The target is the HI0074 family nucleotidyltransferase substrate-binding subunit from Clostridia.

Target sequence: MSNFEHRIENFKKSVERLEEALAEYNTTKSTTVRDGAIHRFKLCTELAWKTTREYLAEQGFMELNSPKTVMREASSYKIIDDQDTWIQILNDRNLTFHVYDDKIADEIVKRVGTSHILALKQLLEYLTDK

Starting minibinder sequence: SIVRRLDQLAERVFAKMYQVEQLIKRLKAAGAPEEKVEEAQATLNALKKEQQHIALAIYKRKEANKAAGISNDADQ

All structures and binding outcomes here are computed predictions, not measurements.

The first candidate carries Leu56Phe and Glu63Gln, and their predicted effect on binding, judged against the starting design, is a reduction. On binder helix 2, Leu56 rests against target His98, while Glu63 forms a salt bridge with target Lys103 near the like-charged Glu107. The mutant cannot be placed reliably on the target. Added bulk or the lost charge pair could be responsible, and the starting sequence remains the working design.

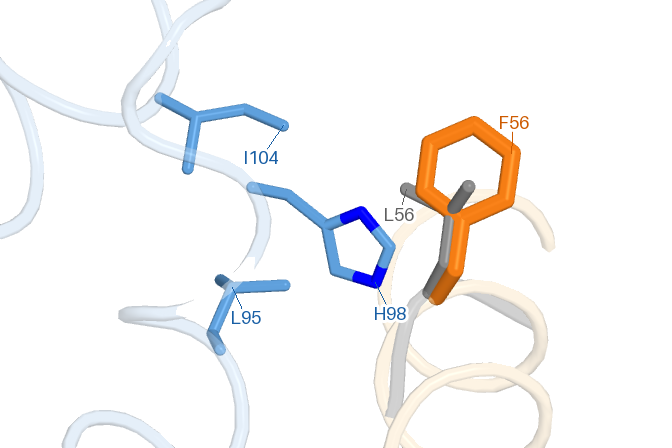
Leu56Phe, laid onto the earlier design's pose, with the old side chain gray, the new one orange and target Leu95, His98 and Ile104 blue. These views use one predicted model apiece and draw its polar contacts as dashes; some don't hold up in repeat predictions, and the text doesn't count them.

The computed verdict on Gln52Met with Ala55Leu is reduced binding. On helix 2, Gln52 lies against target Phe97 and hydrogen-bonds through its backbone to target His98, while Ala55 meets target Asn94. No dependable binding mode emerges with the two hydrophobic replacements, and both are dropped.

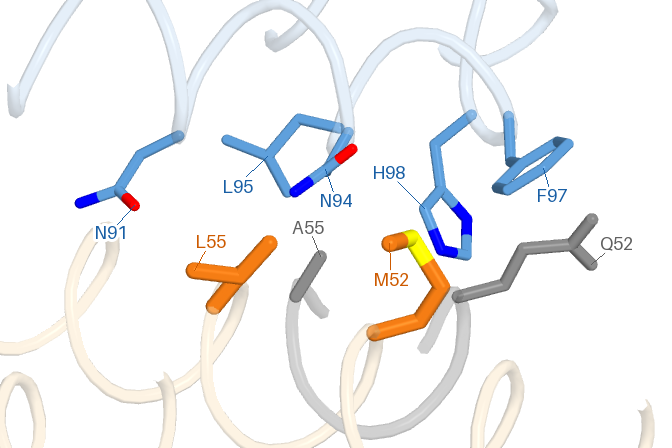
Ala55Leu and Gln52Met with target Asn91, Asn94, Leu95, Phe97 and His98.

Lys48Glu in binder helix 2 is predicted to strengthen binding and enters the working design. Neither side chain holds a steady target contact. Elsewhere, binder Tyr18 gains packing against target Arg53, and binder Glu11 loses its salt bridge to target Arg72. With target Lys42 and Arg93 in the vicinity, the charge reversal plausibly turns repulsion into attraction at a distance.

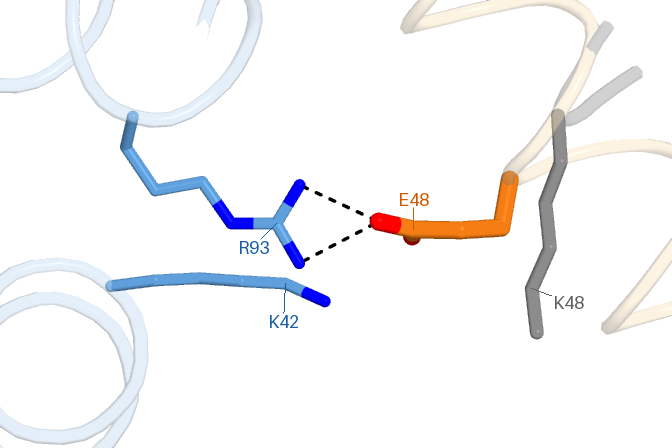
Lys48Glu with target Lys42 and Arg93.

Glu11Thr leaves the binder's modelled hold on the target looser than that of the working design. Glu11, on helix 1, hydrogen-bonds to target Ser66 and lies along target Lys68, whereas the mutant has no well-defined placement. Threonine retains a polar group but probably lacks the reach and charge this site favors, so Glu11 stays.

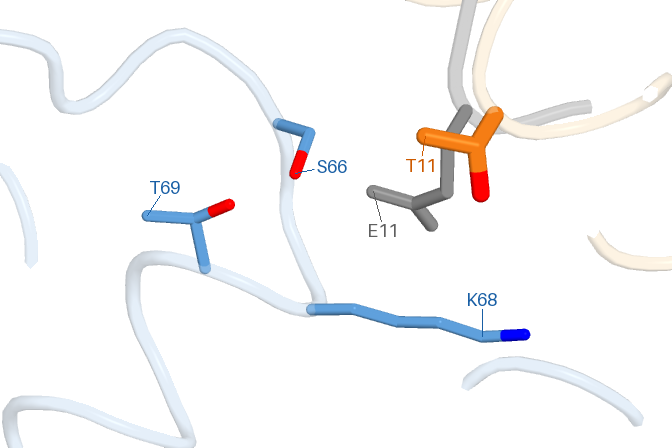
Glu11Thr with target Ser66, Lys68 and Thr69.

The predicted effect of Glu11Ala is also a reduction in binding, and it is discarded. The resulting complex is too uncertain to interpret, but a methyl group can neither accept the hydrogen bond from target Ser66 nor complement the charge of target Lys68.

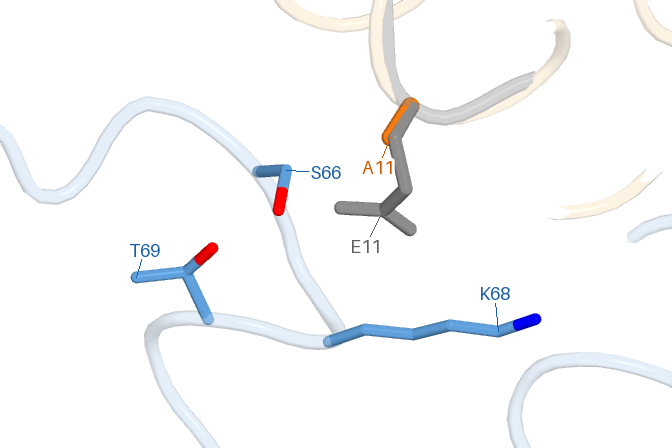
Glu11Ala with target Ser66, Lys68 and Thr69.

The verdict on Ala10Asn is improved predicted binding, and the mutation is kept. On helix 1, Ala10 has no persistent partner, while Asn10 just grazes target Asn94. A larger, polar side chain may suit this edge of the interface, although so faint a contact explains little.

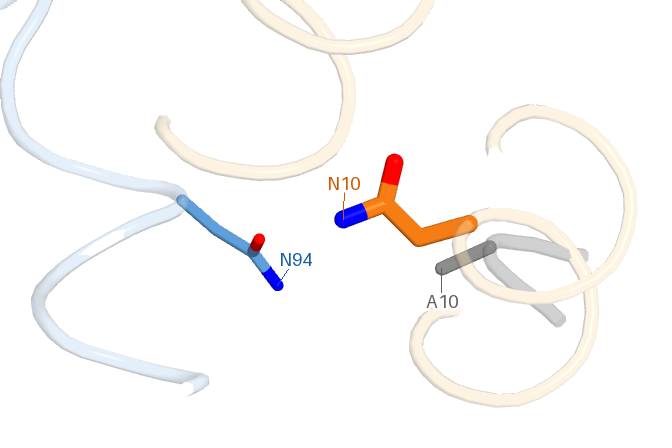
Ala10Asn with target Asn94.

Phe14His and Lys25Glu, both in binder helix 1, together strengthen computed binding and are carried forward. Phe14 lies against target Pro67, Arg93 and Asn94, and of these the smaller, more polar histidine retains only Pro67. Binder position 25 has no lasting contact before or after. The contacts do not account for the gain, and neither mutation can be credited alone.

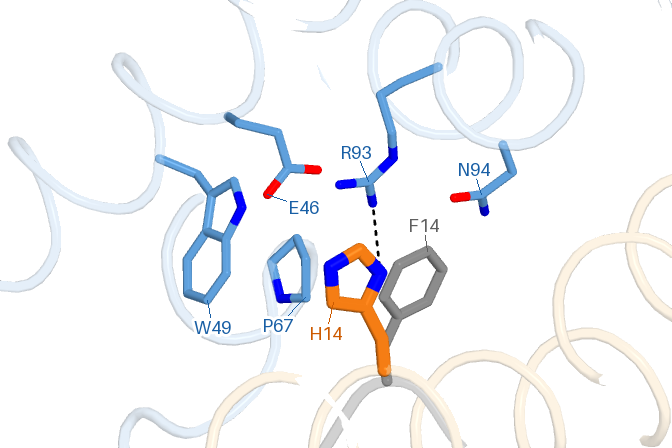
Phe14His with target Glu46, Trp49, Pro67, Arg93 and Asn94.

Glu11Asp, Glu21Asp and Gln52Ile leave the predicted hold far looser, and none is adopted. Binder Asp11 preserves the hydrogen bonds to target Ser66 and the Lys68 backbone. Further along helix 1, shortening Glu21 reduces its salt bridge with target Lys50 to a marginal contact. Binder Ile52 still meets target Phe97 but lacks the backbone hydrogen bond to His98. These lost polar interactions are plausible causes, though the mutations are not separated.

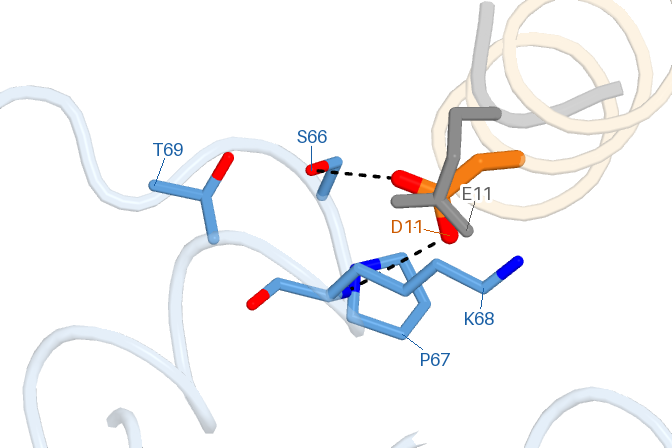
Glu11Asp with target Ser66, Pro67, Lys68 and Thr69.

The modelled effect of Asp7Ser, Glu11Gln and Ala15Val is a large reduction in binding, so the working design stands. In that design, binder Asp7 and Glu11 both engage target Lys68, and binder Ala15 sits against target Asn65. The candidate finds no convincing position on the target. Removing both negative charges beside the lysine may be costly, and the branched valine may also crowd the target loop.

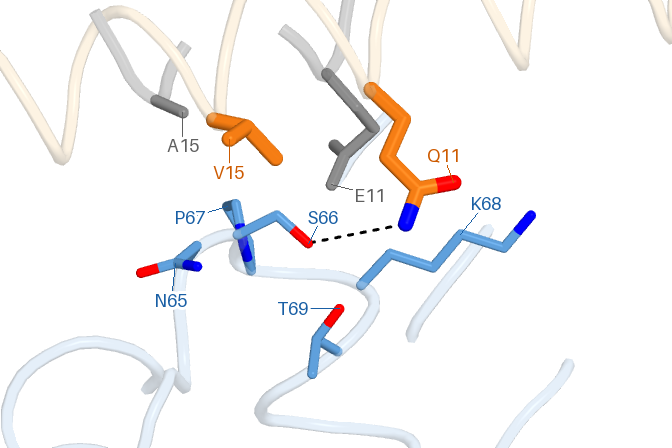
Glu11Gln and Ala15Val with target Asn65, Ser66, Pro67, Lys68 and Thr69.

For Ala15Pro, the computed verdict is greatly reduced binding, and alanine is retained. Proline only brushes target Asn65. Binder His14 gains contact with target Ser66, but binder Glu11 loses its hydrogen bond to the target Lys68 backbone, and binder Tyr18 parts from target Trp49. Proline lacks a backbone amide hydrogen and may disturb how helix 1 sits in this particular design.

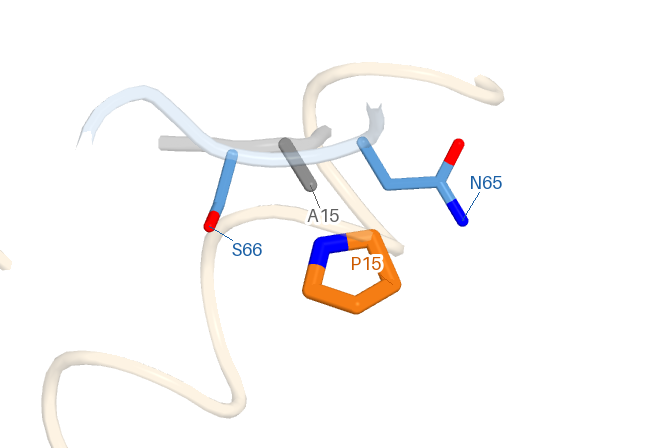
Ala15Pro with target Asn65 and Ser66.

Ala55Leu, now made alone, sharply weakens predicted binding and is set aside. Alanine fits against target Asn94, while the leucine variant yields no trustworthy complex. Helix 2 probably passes too close to the target here to admit a large side chain, which may also explain the earlier result with Gln52Met.

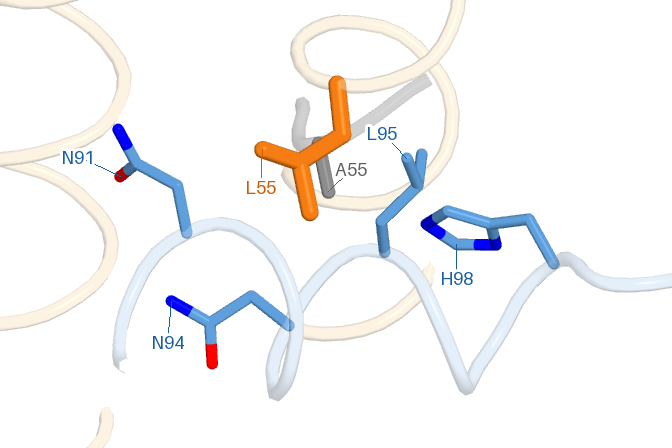
Ala55Leu with target Asn91, Asn94, Leu95 and His98.

Glu11Tyr leaves the expected hold on the target much looser and is not kept. Glutamate hydrogen-bonds to target Ser66 and the Lys68 backbone, but with tyrosine the binder's placement is unresolved. A bulky neutral ring seems a poor substitute for a carboxylate at the start of this target helix.

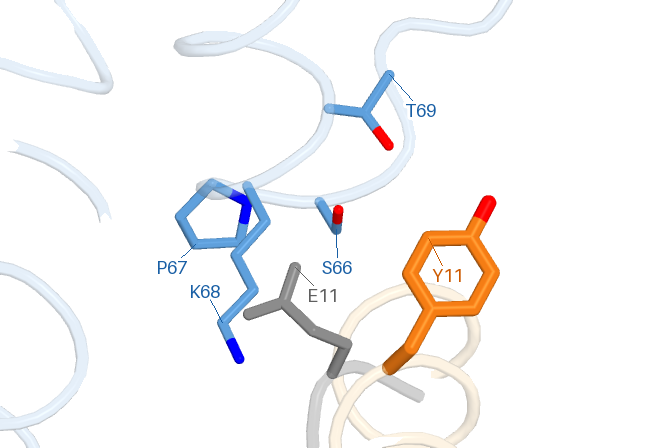
Glu11Tyr with target Ser66, Pro67, Lys68 and Thr69.

The predicted effect of Ala55Gly on binding is an improvement, and this candidate becomes the working design. Glycine only skims target Asn94 and Leu95, yet contacts appear elsewhere: binder Glu11 settles against target Ser66, binder His14 hydrogen-bonds to target Glu46, and binder Glu48 forms a salt bridge with target Arg93. Glycine usually costs helix stability, but removing the methyl group may let both helices seat more closely, consistent with the result for leucine.

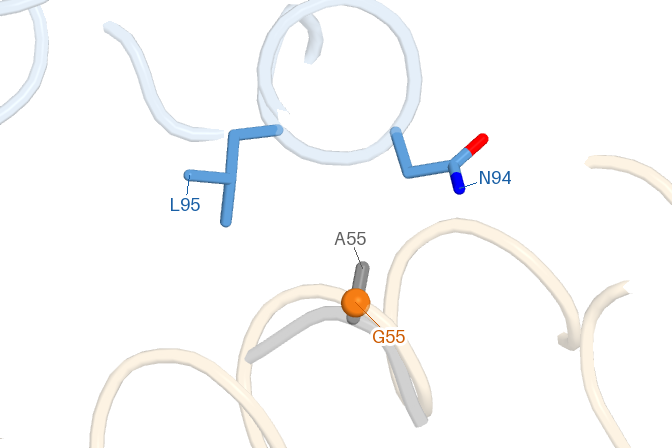
Ala55Gly with target Asn94 and Leu95.

The verdict on Ala15Pro with Lys49Gly is roughly unchanged predicted binding, and neither is taken up. Binder Ala15 lightly touches target Asn65 and Ser66, and proline keeps only the former. On helix 2, Gly49 grazes target Phe97, where lysine had no stable contact. Binder His14 exchanges target Glu46 and Arg93 for Ser66, binder Glu11 loses its bond to the target Lys68 backbone, and binder Gln52 gains one to target Thr96. Proline's earlier penalty thus appears to depend on context, with either Gly49 or Gly55 possibly offsetting it.

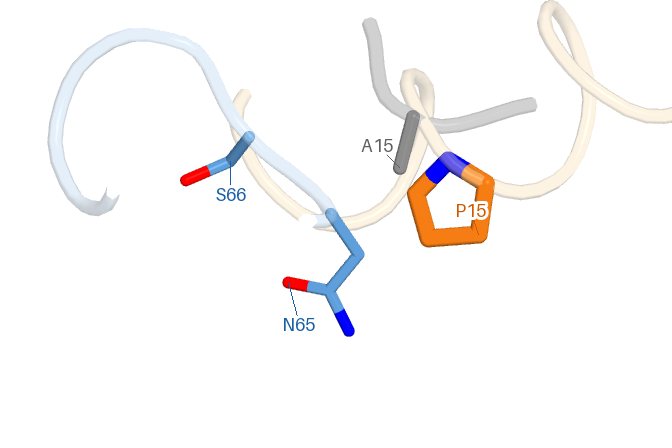
Ala15Pro with target Asn65 and Ser66.

Glu48Lys in the binder greatly weakens modelled binding, so glutamate stays. The reversion removes the salt bridge to target Arg93 and the packing against target Phe97, and lysine finds no steady partner. Binder Gln52 also loses hydrogen bonds to the backbone of target Thr96 and Phe97. The exchange in both directions supports a preference for negative charge opposite this basic patch.

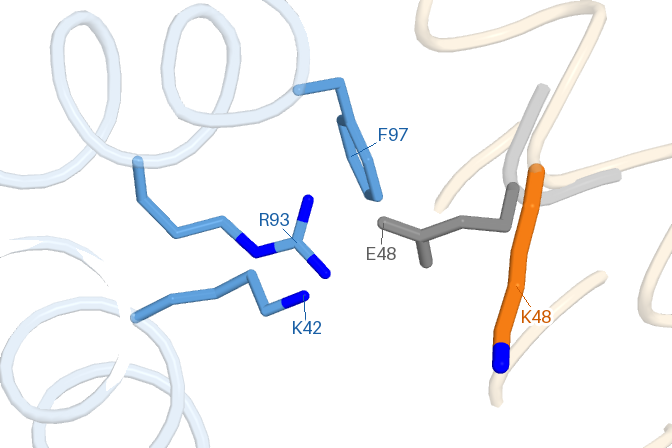
Glu48Lys with target Lys42, Arg93 and Phe97.

Asn10Thr, Gln51Leu and Gln52Ser leave the predicted hold tighter, and all three join the working design. Binder Thr10 grazes target Asn94 as asparagine did. Binder Gln51 hydrogen-bonds to target Arg93 and rests on Asn94, whereas leucine only brushes them. Binder Ser52 gives up glutamine's bonds to the target backbone and its packing against Asn94, but keeps the Phe97 contact and adds a side-chain hydrogen bond to target His98 alongside the backbone one.

On helix 1, His14 and Tyr18 gain packing against target Ser66 and Asn65, respectively, while His14 loses its bond to target Glu46. Binder Glu11 loses its packing against target Ser66 and its bond to the Lys68 backbone. The new bond to target His98 may help, but no single mutation can be assigned the gain.

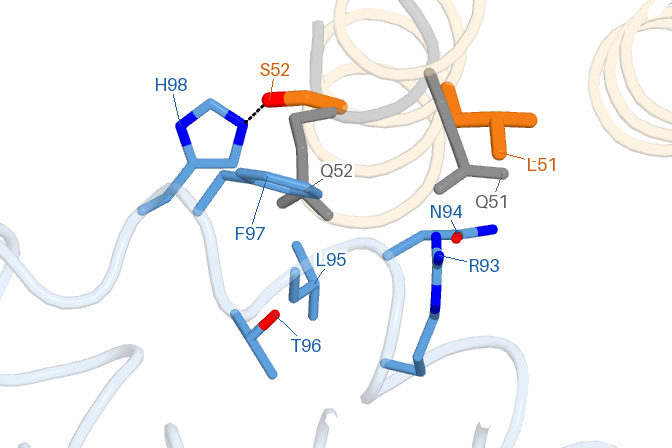
Gln52Ser and Gln51Leu with target Arg93, Asn94, Leu95, Thr96, Phe97 and His98.

The computed effect of Tyr59Gly is a large reduction in binding, and it is rejected. On helix 2, Tyr59 lies against target Leu95, Ile104 and Glu107 and hydrogen-bonds to target Lys103 and Glu107. Without it, no reliable complex is obtained. Glycine offers neither the ring nor the hydroxyl, so the mutation probably removes an anchor and may also loosen the helix.

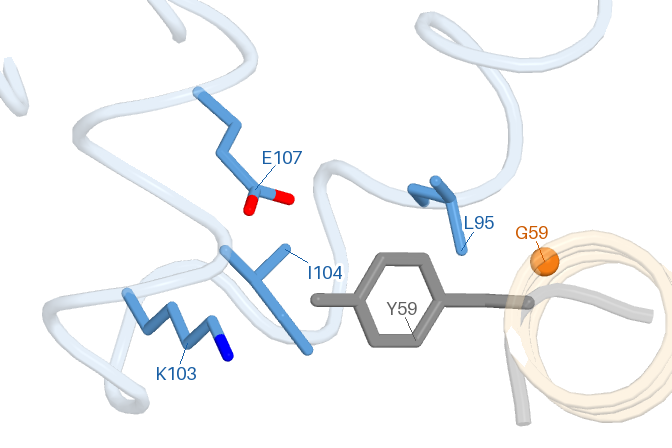
Tyr59Gly with target Leu95, Lys103, Ile104 and Glu107.

The best design overall carries Ala10Thr, Phe14His, Lys25Glu, Lys48Glu, Gln51Leu, Gln52Ser and Ala55Gly. It is predicted to bind far better than the starting design, and its interface is modelled with confidence.

Final sequence: SIVRRLDQLTERVHAKMYQVEQLIERLKAAGAPEEKVEEAQATLNALEKELSHIGLAIYKRKEANKAAGISNDADQ

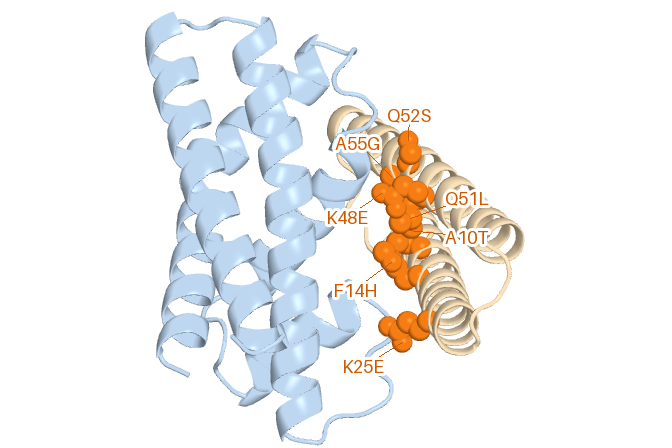
The final complex, with the target pale blue, the binder pale orange and side chains that differ from the start as orange spheres.

The predictions favor a binder that presents acidic side chains to this target's basic residues. On helix 1, Glu11 engages target Ser66 and Lys68, flanked by salt bridges from binder Asp7 to target Lys68 and from binder Glu21 to target Arg53. On helix 2, Glu48 pairs with target Lys42 and Arg93, and Glu63 with target Lys103. Single mutations support Glu11 and Glu48, while the case for the others rests on contacts and combined mutations.

The models also favor minimal bulk at binder position 55, opposite target Asn94 and Leu95, and a tyrosine at binder position 59 for both packing and hydrogen bonding. Binder Ser52 supplies a small polar side chain at the target's Phe97–His98 loop, with binder Leu56 adding nonpolar contact, and the rings of binder His14 and Tyr18 cover target Asn65 to Pro67, although none of these is tested alone. The predictions argue against uncharged replacements for binder Glu11, lysine at 48, a large side chain at 55 and loss of the Tyr59 side chain. Proline at 15 is a risk, tolerated in only one of the two settings tried.